# Mutating a nanobody against bacterial glutaredoxin

The target is a bacterial glutaredoxin: MSPLLCYTGEFLVPRIKLYTTKSCPFCIAAKNLLKINNLRFEEIDLTSRAELRLEISTKYNWRTVPLIIIDDKFIGGFDELNRLNNEGRLV

The starting nanobody, numbered sequentially along its chain, is: EVQLVESGGGLVQPGRSLTLSCAASGSDSNLYAAGWYRQAPGKQRELVAAIVDQYIDYADSVKGRFTISRDNAKNSIYLQMNSLRPEDTALYYCARWDESNPYKVYWGQGTQVTVSS

Structure prediction before any mutation:
Amino acid sequence: MSPLLCYTGEFLVPRIKLYTTKSCPFCIAAKNLLKINNLRFEEIDLTSRAELRLEISTKYNWRTVPLIIIDDKFIGGFDELNRLNNEGRLV
Amino acid sequence: EVQLVESGGGLVQPGRSLTLSCAASGSDSNLYAAGWYRQAPGKQRELVAAIVDQYIDYADSVKGRFTISRDNAKNSIYLQMNSLRPEDTALYYCARWDESNPYKVYWGQGTQVTVSS
């Protein structure tokens, strides 16, 4: 039931989550990479949200953006996403 | 330490073209993540164009008119600016982002572009 249950909207939450800030070139690159691959994602903009940013950075022990989660697993930033893409492990 | 040197600015008439160049040097000088910013008098510095790996983005105000490119052999990036308008008048800065610390941005000293009749 997994694909149909996800489709029917109880949890229409993309498998990919990005924590970003405005005007972050690596964040823009990550979004463009995902869009080129026709992958949907949830973006959480941390601009002007210093408390949430600290909370997220502490939770994942990761100080920079983008901070990327795929299938509820933290994978790193743009380099890690790009590496997965280049290895054919993203789509 | 990365050092960035911009060139190619000048005074041009509206509708004309300019090409800006930025050469990087130093032991850690790759331009994997690099771009162009501009600052008009009395305004904040704004991103114009960026290239990170193969991914390119532009400010909405310059899309279709400006093109960023990178030449790894010359360790340089370029900004081709076509159909220039008076509102493109600004000091243009080359910027390079540290991949492991995106808070670390290396800046050039800037090259002036003035678009005036």

Every structure and every effect on binding here is a computational prediction, not a measurement.

## Round 1: Y32H+Y55F

If Y32H+Y55F is tested, it should come out behind the starting design. Beforehand, binder Y32 in CDR1 rests against target F78, while binder Y55 in CDR2 lies across the target's helical residues A29, N32, L33, I36 and F78. The mutant cannot be placed reliably on the target, so its contacts are unknown. Both mutations alter rings beside a largely hydrophobic patch, and either could be responsible. Neither is kept.

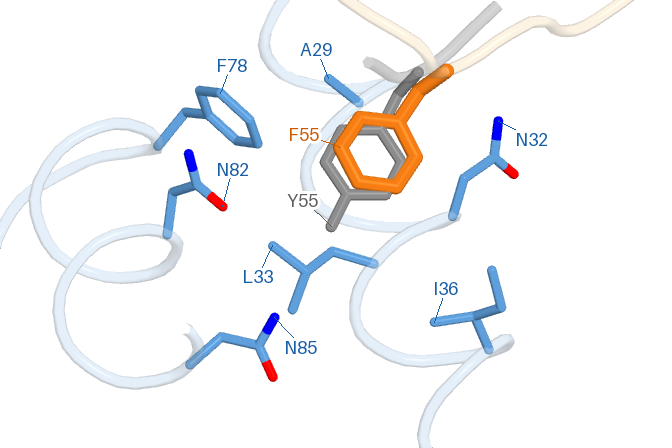
Y55F is shown with the old side chain in gray, the new one in orange, and target residues including A29, N32, L33, I36 and F78 in blue. Only one of the repeated predictions is pictured each time, with dashes for its possible hydrogen bonds; some don't hold up in repeat predictions, and the text doesn't count them.

## Round 2: I56T

Within the binder, the I56T change is predicted to increase affinity over the starting design. This CDR2 residue only grazes target N32, whether it is isoleucine or threonine, so the contacts do not explain the gain. A smaller, polar side chain may simply suit a position that the target does little to bury. I56T is carried forward.

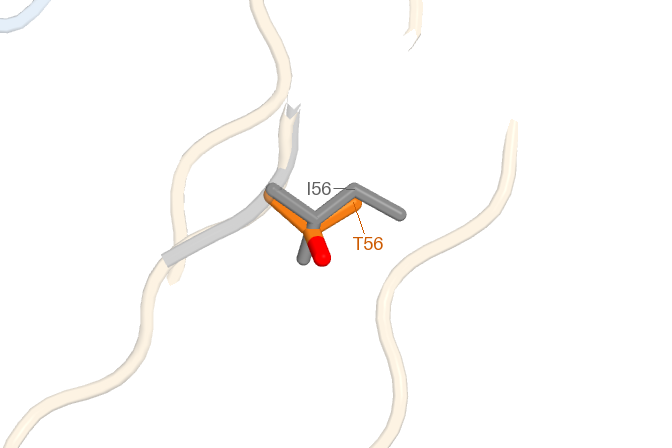
I56T is shown with no target residue near enough to be drawn.

## Round 3: Y55P

The Y55P substitution is expected to reduce affinity sharply relative to the best design so far. The binder's tyrosine covers target A29, N32, L33, I36 and F78, whereas the proline variant has no dependable bound model. Proline cannot supply a broad aromatic face, and its constrained backbone may also distort CDR2. Y55 stays.

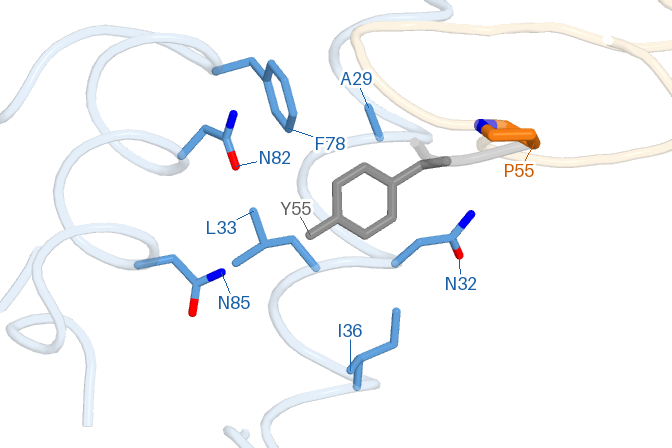
Y55P is shown beside target residues including A29, N32, L33, I36 and F78.

## Round 4: W97F+D98I

The binder bearing W97F+D98I is predicted to stick to the target better than the best design so far. In CDR3, phenylalanine 97 sits against target P25 and F26 as tryptophan does, and residue 98 only brushes F26 in either form.

The contacts change further along the loop. Binder E99 now meets target F78 and hydrogen bonds to its backbone, and binder N101 bonds to the backbone of target R63. Meanwhile, binder P102 leaves target T64, and binder Y103 loses its hydrogen bond to target R53. The loop may be settling into a better fit, though neither mutation can be credited alone. Both are carried forward.

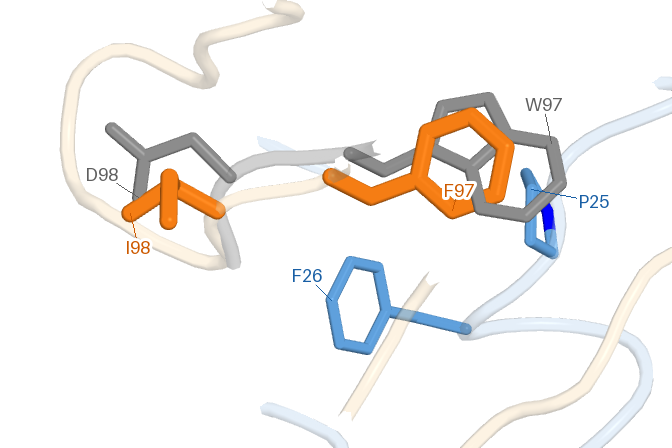
W97F+D98I is shown with target P25 and F26.

## Round 5: Y55F

When Y55F is applied to the best design so far, binding should weaken. Phenylalanine keeps the contacts with target A29, N32, L33 and F78 but no longer reaches I36. The two side chains differ only by a hydroxyl, which suggests that the tip of the tyrosine helps it span this helical surface. Y55 is retained.

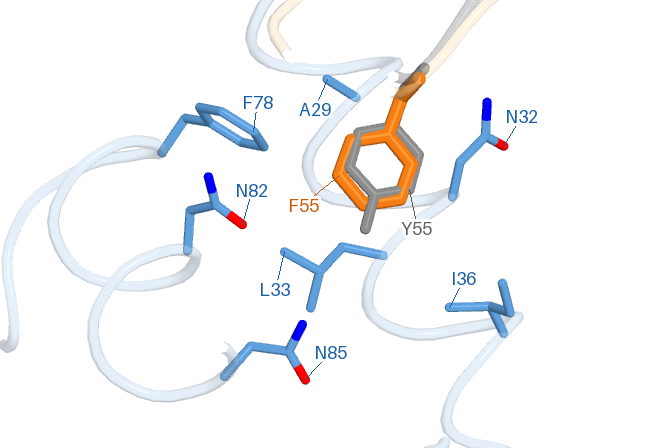
Y55F is shown among target residues including A29, N32, L33, I36 and F78.

## Round 6: N101E

If N101E is tested, it should come out ahead of the best design so far. The binder's asparagine, in CDR3, touches target W62 and hydrogen bonds to the backbone of target R63, while the glutamate makes no lasting contact. Binder P102 also takes over from Y103 against target T64. These changes offer no clear reason for the gain, and they show that a modelled hydrogen bond can be dispensable. N101E is carried forward.

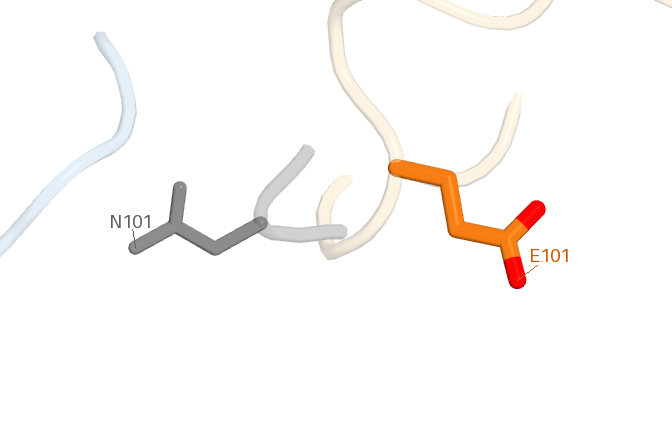
N101E is shown with the old binder superimposed on the new pose and no target residue close enough to draw.

## Round 7: Y55F+D57F

Within the binder, Y55F+D57F is computed to lower affinity far below that of the best design so far. Residue 57 in CDR2, which touches target I28 as aspartate, spreads over P25, I28 and A29 as phenylalanine. Binder residue 55, however, gives up target A29, N32 and I36, keeping only L33 and F78. The backbone hydrogen bond between binder T56 and target N32 also disappears.

The drop is larger than for Y55F alone in round 5, so the new ring at 57 may displace its neighbors, although the two rounds start from different designs. The pair is dropped.

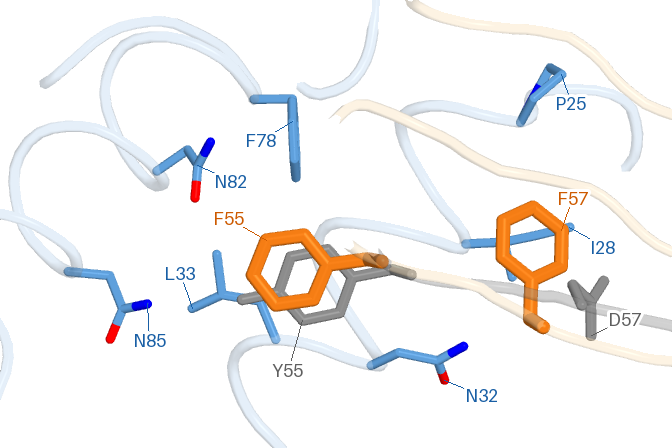
Y55F+D57F is shown with target residues including P25, I28, N32, L33 and F78.

## Round 8: I98E

The I98E substitution is predicted to be roughly neutral for affinity. Both side chains merely skim target F26, which may be why a charge can replace a hydrophobic group here. Elsewhere, binder E101 gains contact with target R63, and binder Y103 with target P25. Binder E99 loses its contact with target F78 and its hydrogen bonds to the backbone of F78 and D79. These shifts may offset one another. The best design so far keeps I98.

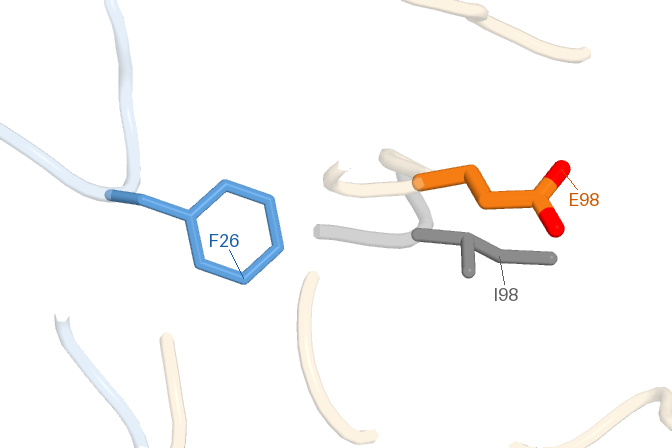
I98E is shown next to target F26.

## Round 9: F97L

The binder bearing F97L is expected to hold the target far less well than the best design so far. Binder F97 presses against target P25 and F26, and with leucine no trustworthy arrangement of the complex emerges. Aromatic rings stack well against both proline and phenylalanine, so hydrophobicity alone is probably not enough here. F97 stays.

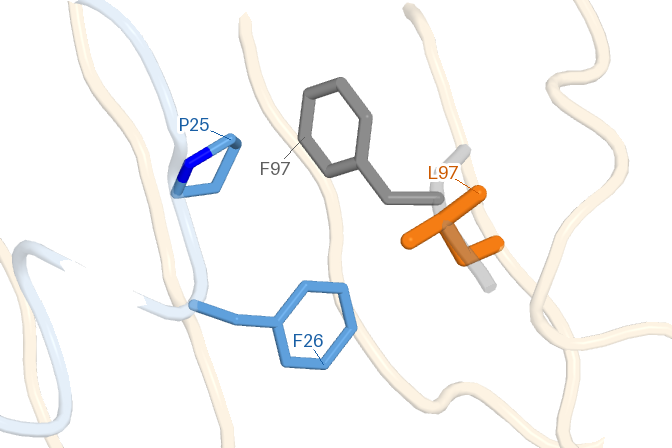
F97L is shown with target P25 and F26, the variant superimposed on the earlier design's pose.

## Round 10: D53L+F97W

When D53L+F97W is applied to the best design so far, its grip on the target should weaken. In CDR2, leucine 53 keeps the aspartate's contact with target F78 but cannot make its hydrogen bond to target N82. Binder Y32 loses its own bond to N82 as well. Tryptophan 97 touches target P25 but, unlike phenylalanine, misses F26 in this variant. Either the polar losses or the altered ring fit could account for the decline. Neither mutation is kept.

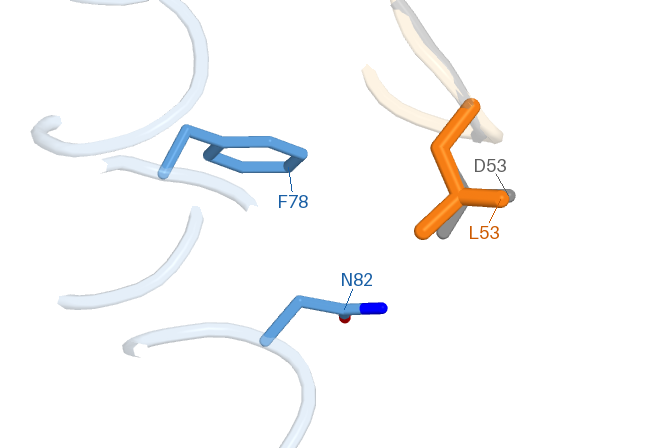
D53L is shown with target F78 and N82.

## Round 11: F97M

If F97M is tested, it should fall far behind the best design so far. The binder loses the ring that lies against target P25 and F26, and its placement becomes too uncertain to assign new contacts. Methionine is hydrophobic but flexible, and like leucine it lacks the flat face that this site seems to prefer. The mutation is set aside.

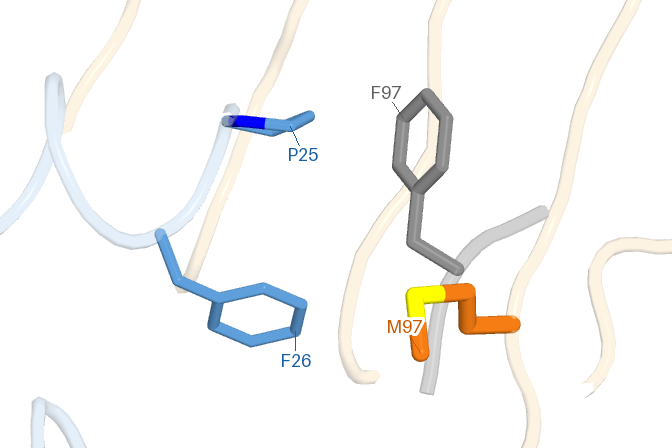
F97M is shown beside target P25 and F26, with the variant overlaid on the earlier design's pose.

## Round 12: F97R+E99S

Within the binder, the F97R+E99S change is predicted to decrease affinity greatly. In the best design so far, F97 meets target P25 and F26, while E99 lies against target F26 and F78 and hydrogen bonds to the backbone of F78 and D79. The mutant yields no reliable complex. Arginine brings a charge to a nonpolar site and serine has much less reach than glutamate, so either could be costly. Both are discarded.

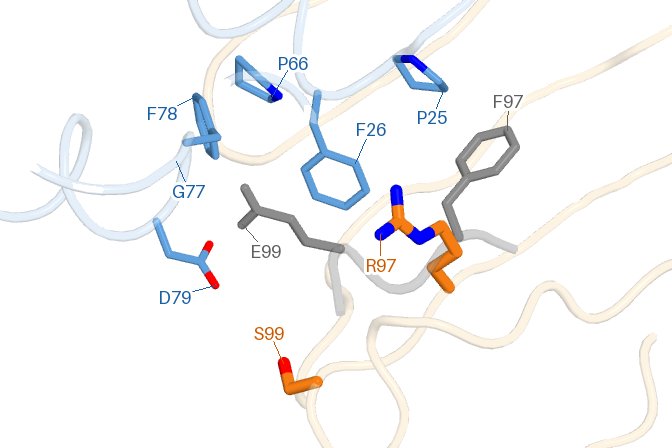
F97R+E99S is overlaid on the earlier design's pose, with target P25, F26, P66, G77, F78 and D79.

## Round 13: E99M

The E99M substitution is modelled as greatly reducing affinity relative to the best design so far. Binder E99 sits near the negative charges of target D79 and E80, so a neutral side chain could in principle relieve repulsion. Methionine touches target F26 and D79, but it loses the F78 contact and the bonds to the target's backbone, and binder P102 slips off target T64.

The glutamate apparently contributes more than the repulsion costs. Its hydrogen bonds are unlikely to be the whole reason, since round 8 loses them with little effect. E99 stays.

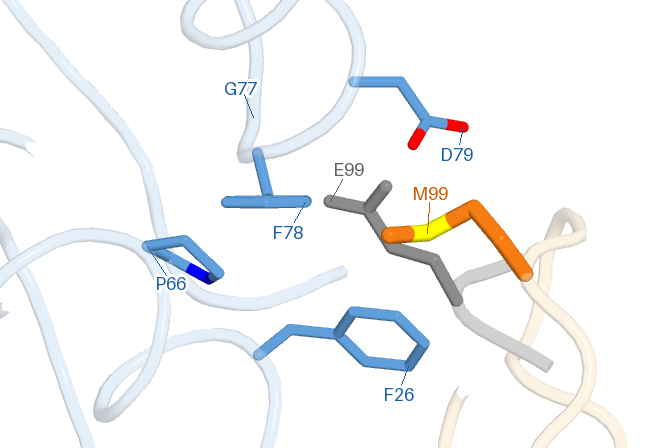
E99M is shown with target F26, P66, G77, F78 and D79.

## Round 14: Y32L

The binder bearing Y32L is predicted to stick far more weakly than the best design so far. At this stage, binder Y32 hydrogen bonds to target N82, and the leucine variant has no well-defined position on the target. Leucine lacks both the ring and the hydroxyl, so the loss may reflect shape, hydrogen bonding or both. Y32 is retained.

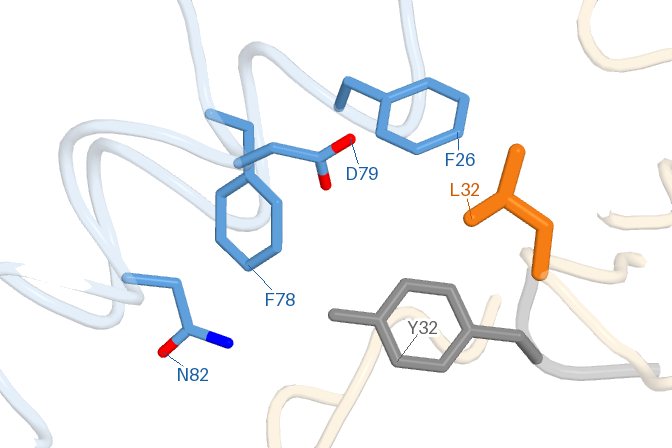
Y32L is superimposed on the earlier design's pose, with target F26, F78, D79 and N82.

## Round 15: E99D

When E99D is applied to the best design so far, binding should weaken greatly. Aspartate keeps the charge but is one methylene shorter. It still touches target F26, yet loses the F78 contact and the bonds to the backbone of F78 and D79. Binder Y32 also trades its bond to target N82 for contact with target F26, while binder F97 comes away from F26. Glutamate's length seems to help keep this whole region in register. The mutation is dropped.

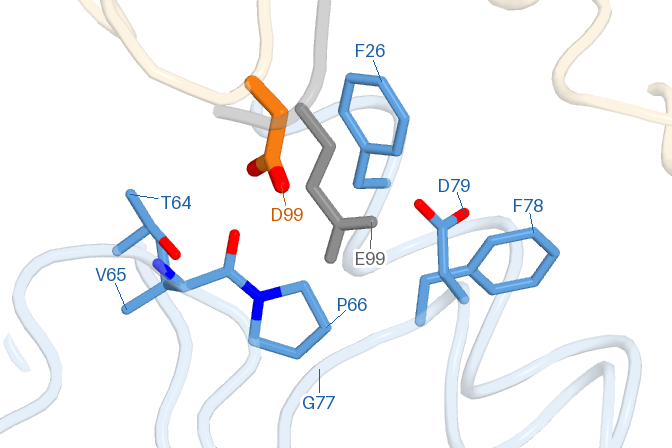
E99D is shown among target residues including F26, T64, G77, F78 and D79.

## Round 16: F97V

If F97V is tested, it should trail the best design so far by a wide margin. Where phenylalanine contacts target P25 and F26, valine reaches only P25, and the nanobody docks differently. A short, branched side chain probably cannot fill the space of the ring, in keeping with the other nonaromatic replacements. F97 stays.

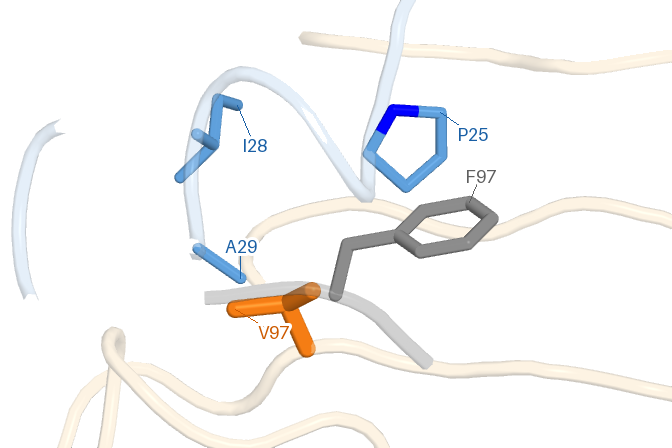
F97V is shown with target P25, I28 and A29, the old binder overlaid on the new pose.

## The final design and what the target wants

The best design overall carries I56T+W97F+D98I+N101E: EVQLVESGGGLVQPGRSLTLSCAASGSDSNLYAAGWYRQAPGKQRELVAAIVDQYTDYADSVKGRFTISRDNAKNSIYLQMNSLRPEDTALYYCARFIESEPYKVYWGQGTQVTVSS

It is predicted to bind far better than the starting nanobody, with moderate confidence in the modelled interface.

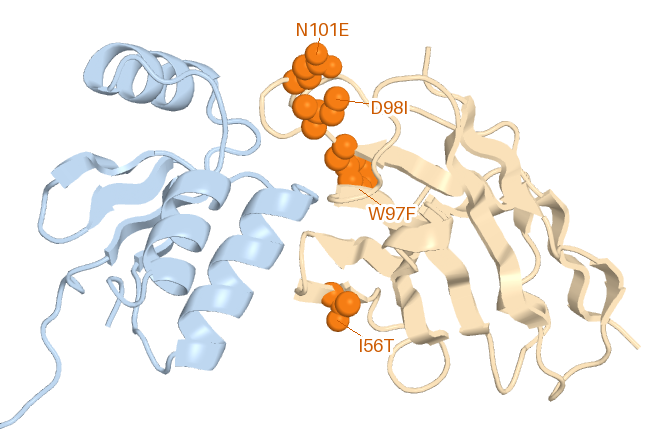
The final complex is shown with the target in pale blue, the binder in pale orange, and the side chains that differ from the start as orange spheres.

The predictions favor aromatic side chains on the target's nonpolar helical surfaces. Binder position 97 calls for a ring against target P25 and F26. Designs with phenylalanine lead those with tryptophan, though that swap is never made alone. Binder position 55 favors tyrosine, spanning target A29, N32, L33, I36 and F78. Binder A33 and V52 add contact with target F26, but they are never varied.

Among the polar contacts, the predictions favor glutamate at binder position 99, within reach of the backbone of target F78 and D79 despite the nearby acids. They also favor binder Y32 and, less certainly, D53 as hydrogen bond partners for target N82. Binder positions 56, 98 and 101, at the margins of the interface, leave the most room for change.

The mutations to avoid, by these predictions, are nonaromatic residues at binder position 97, phenylalanine or proline at 55, leucine at 32, and shorter or uncharged side chains at 99.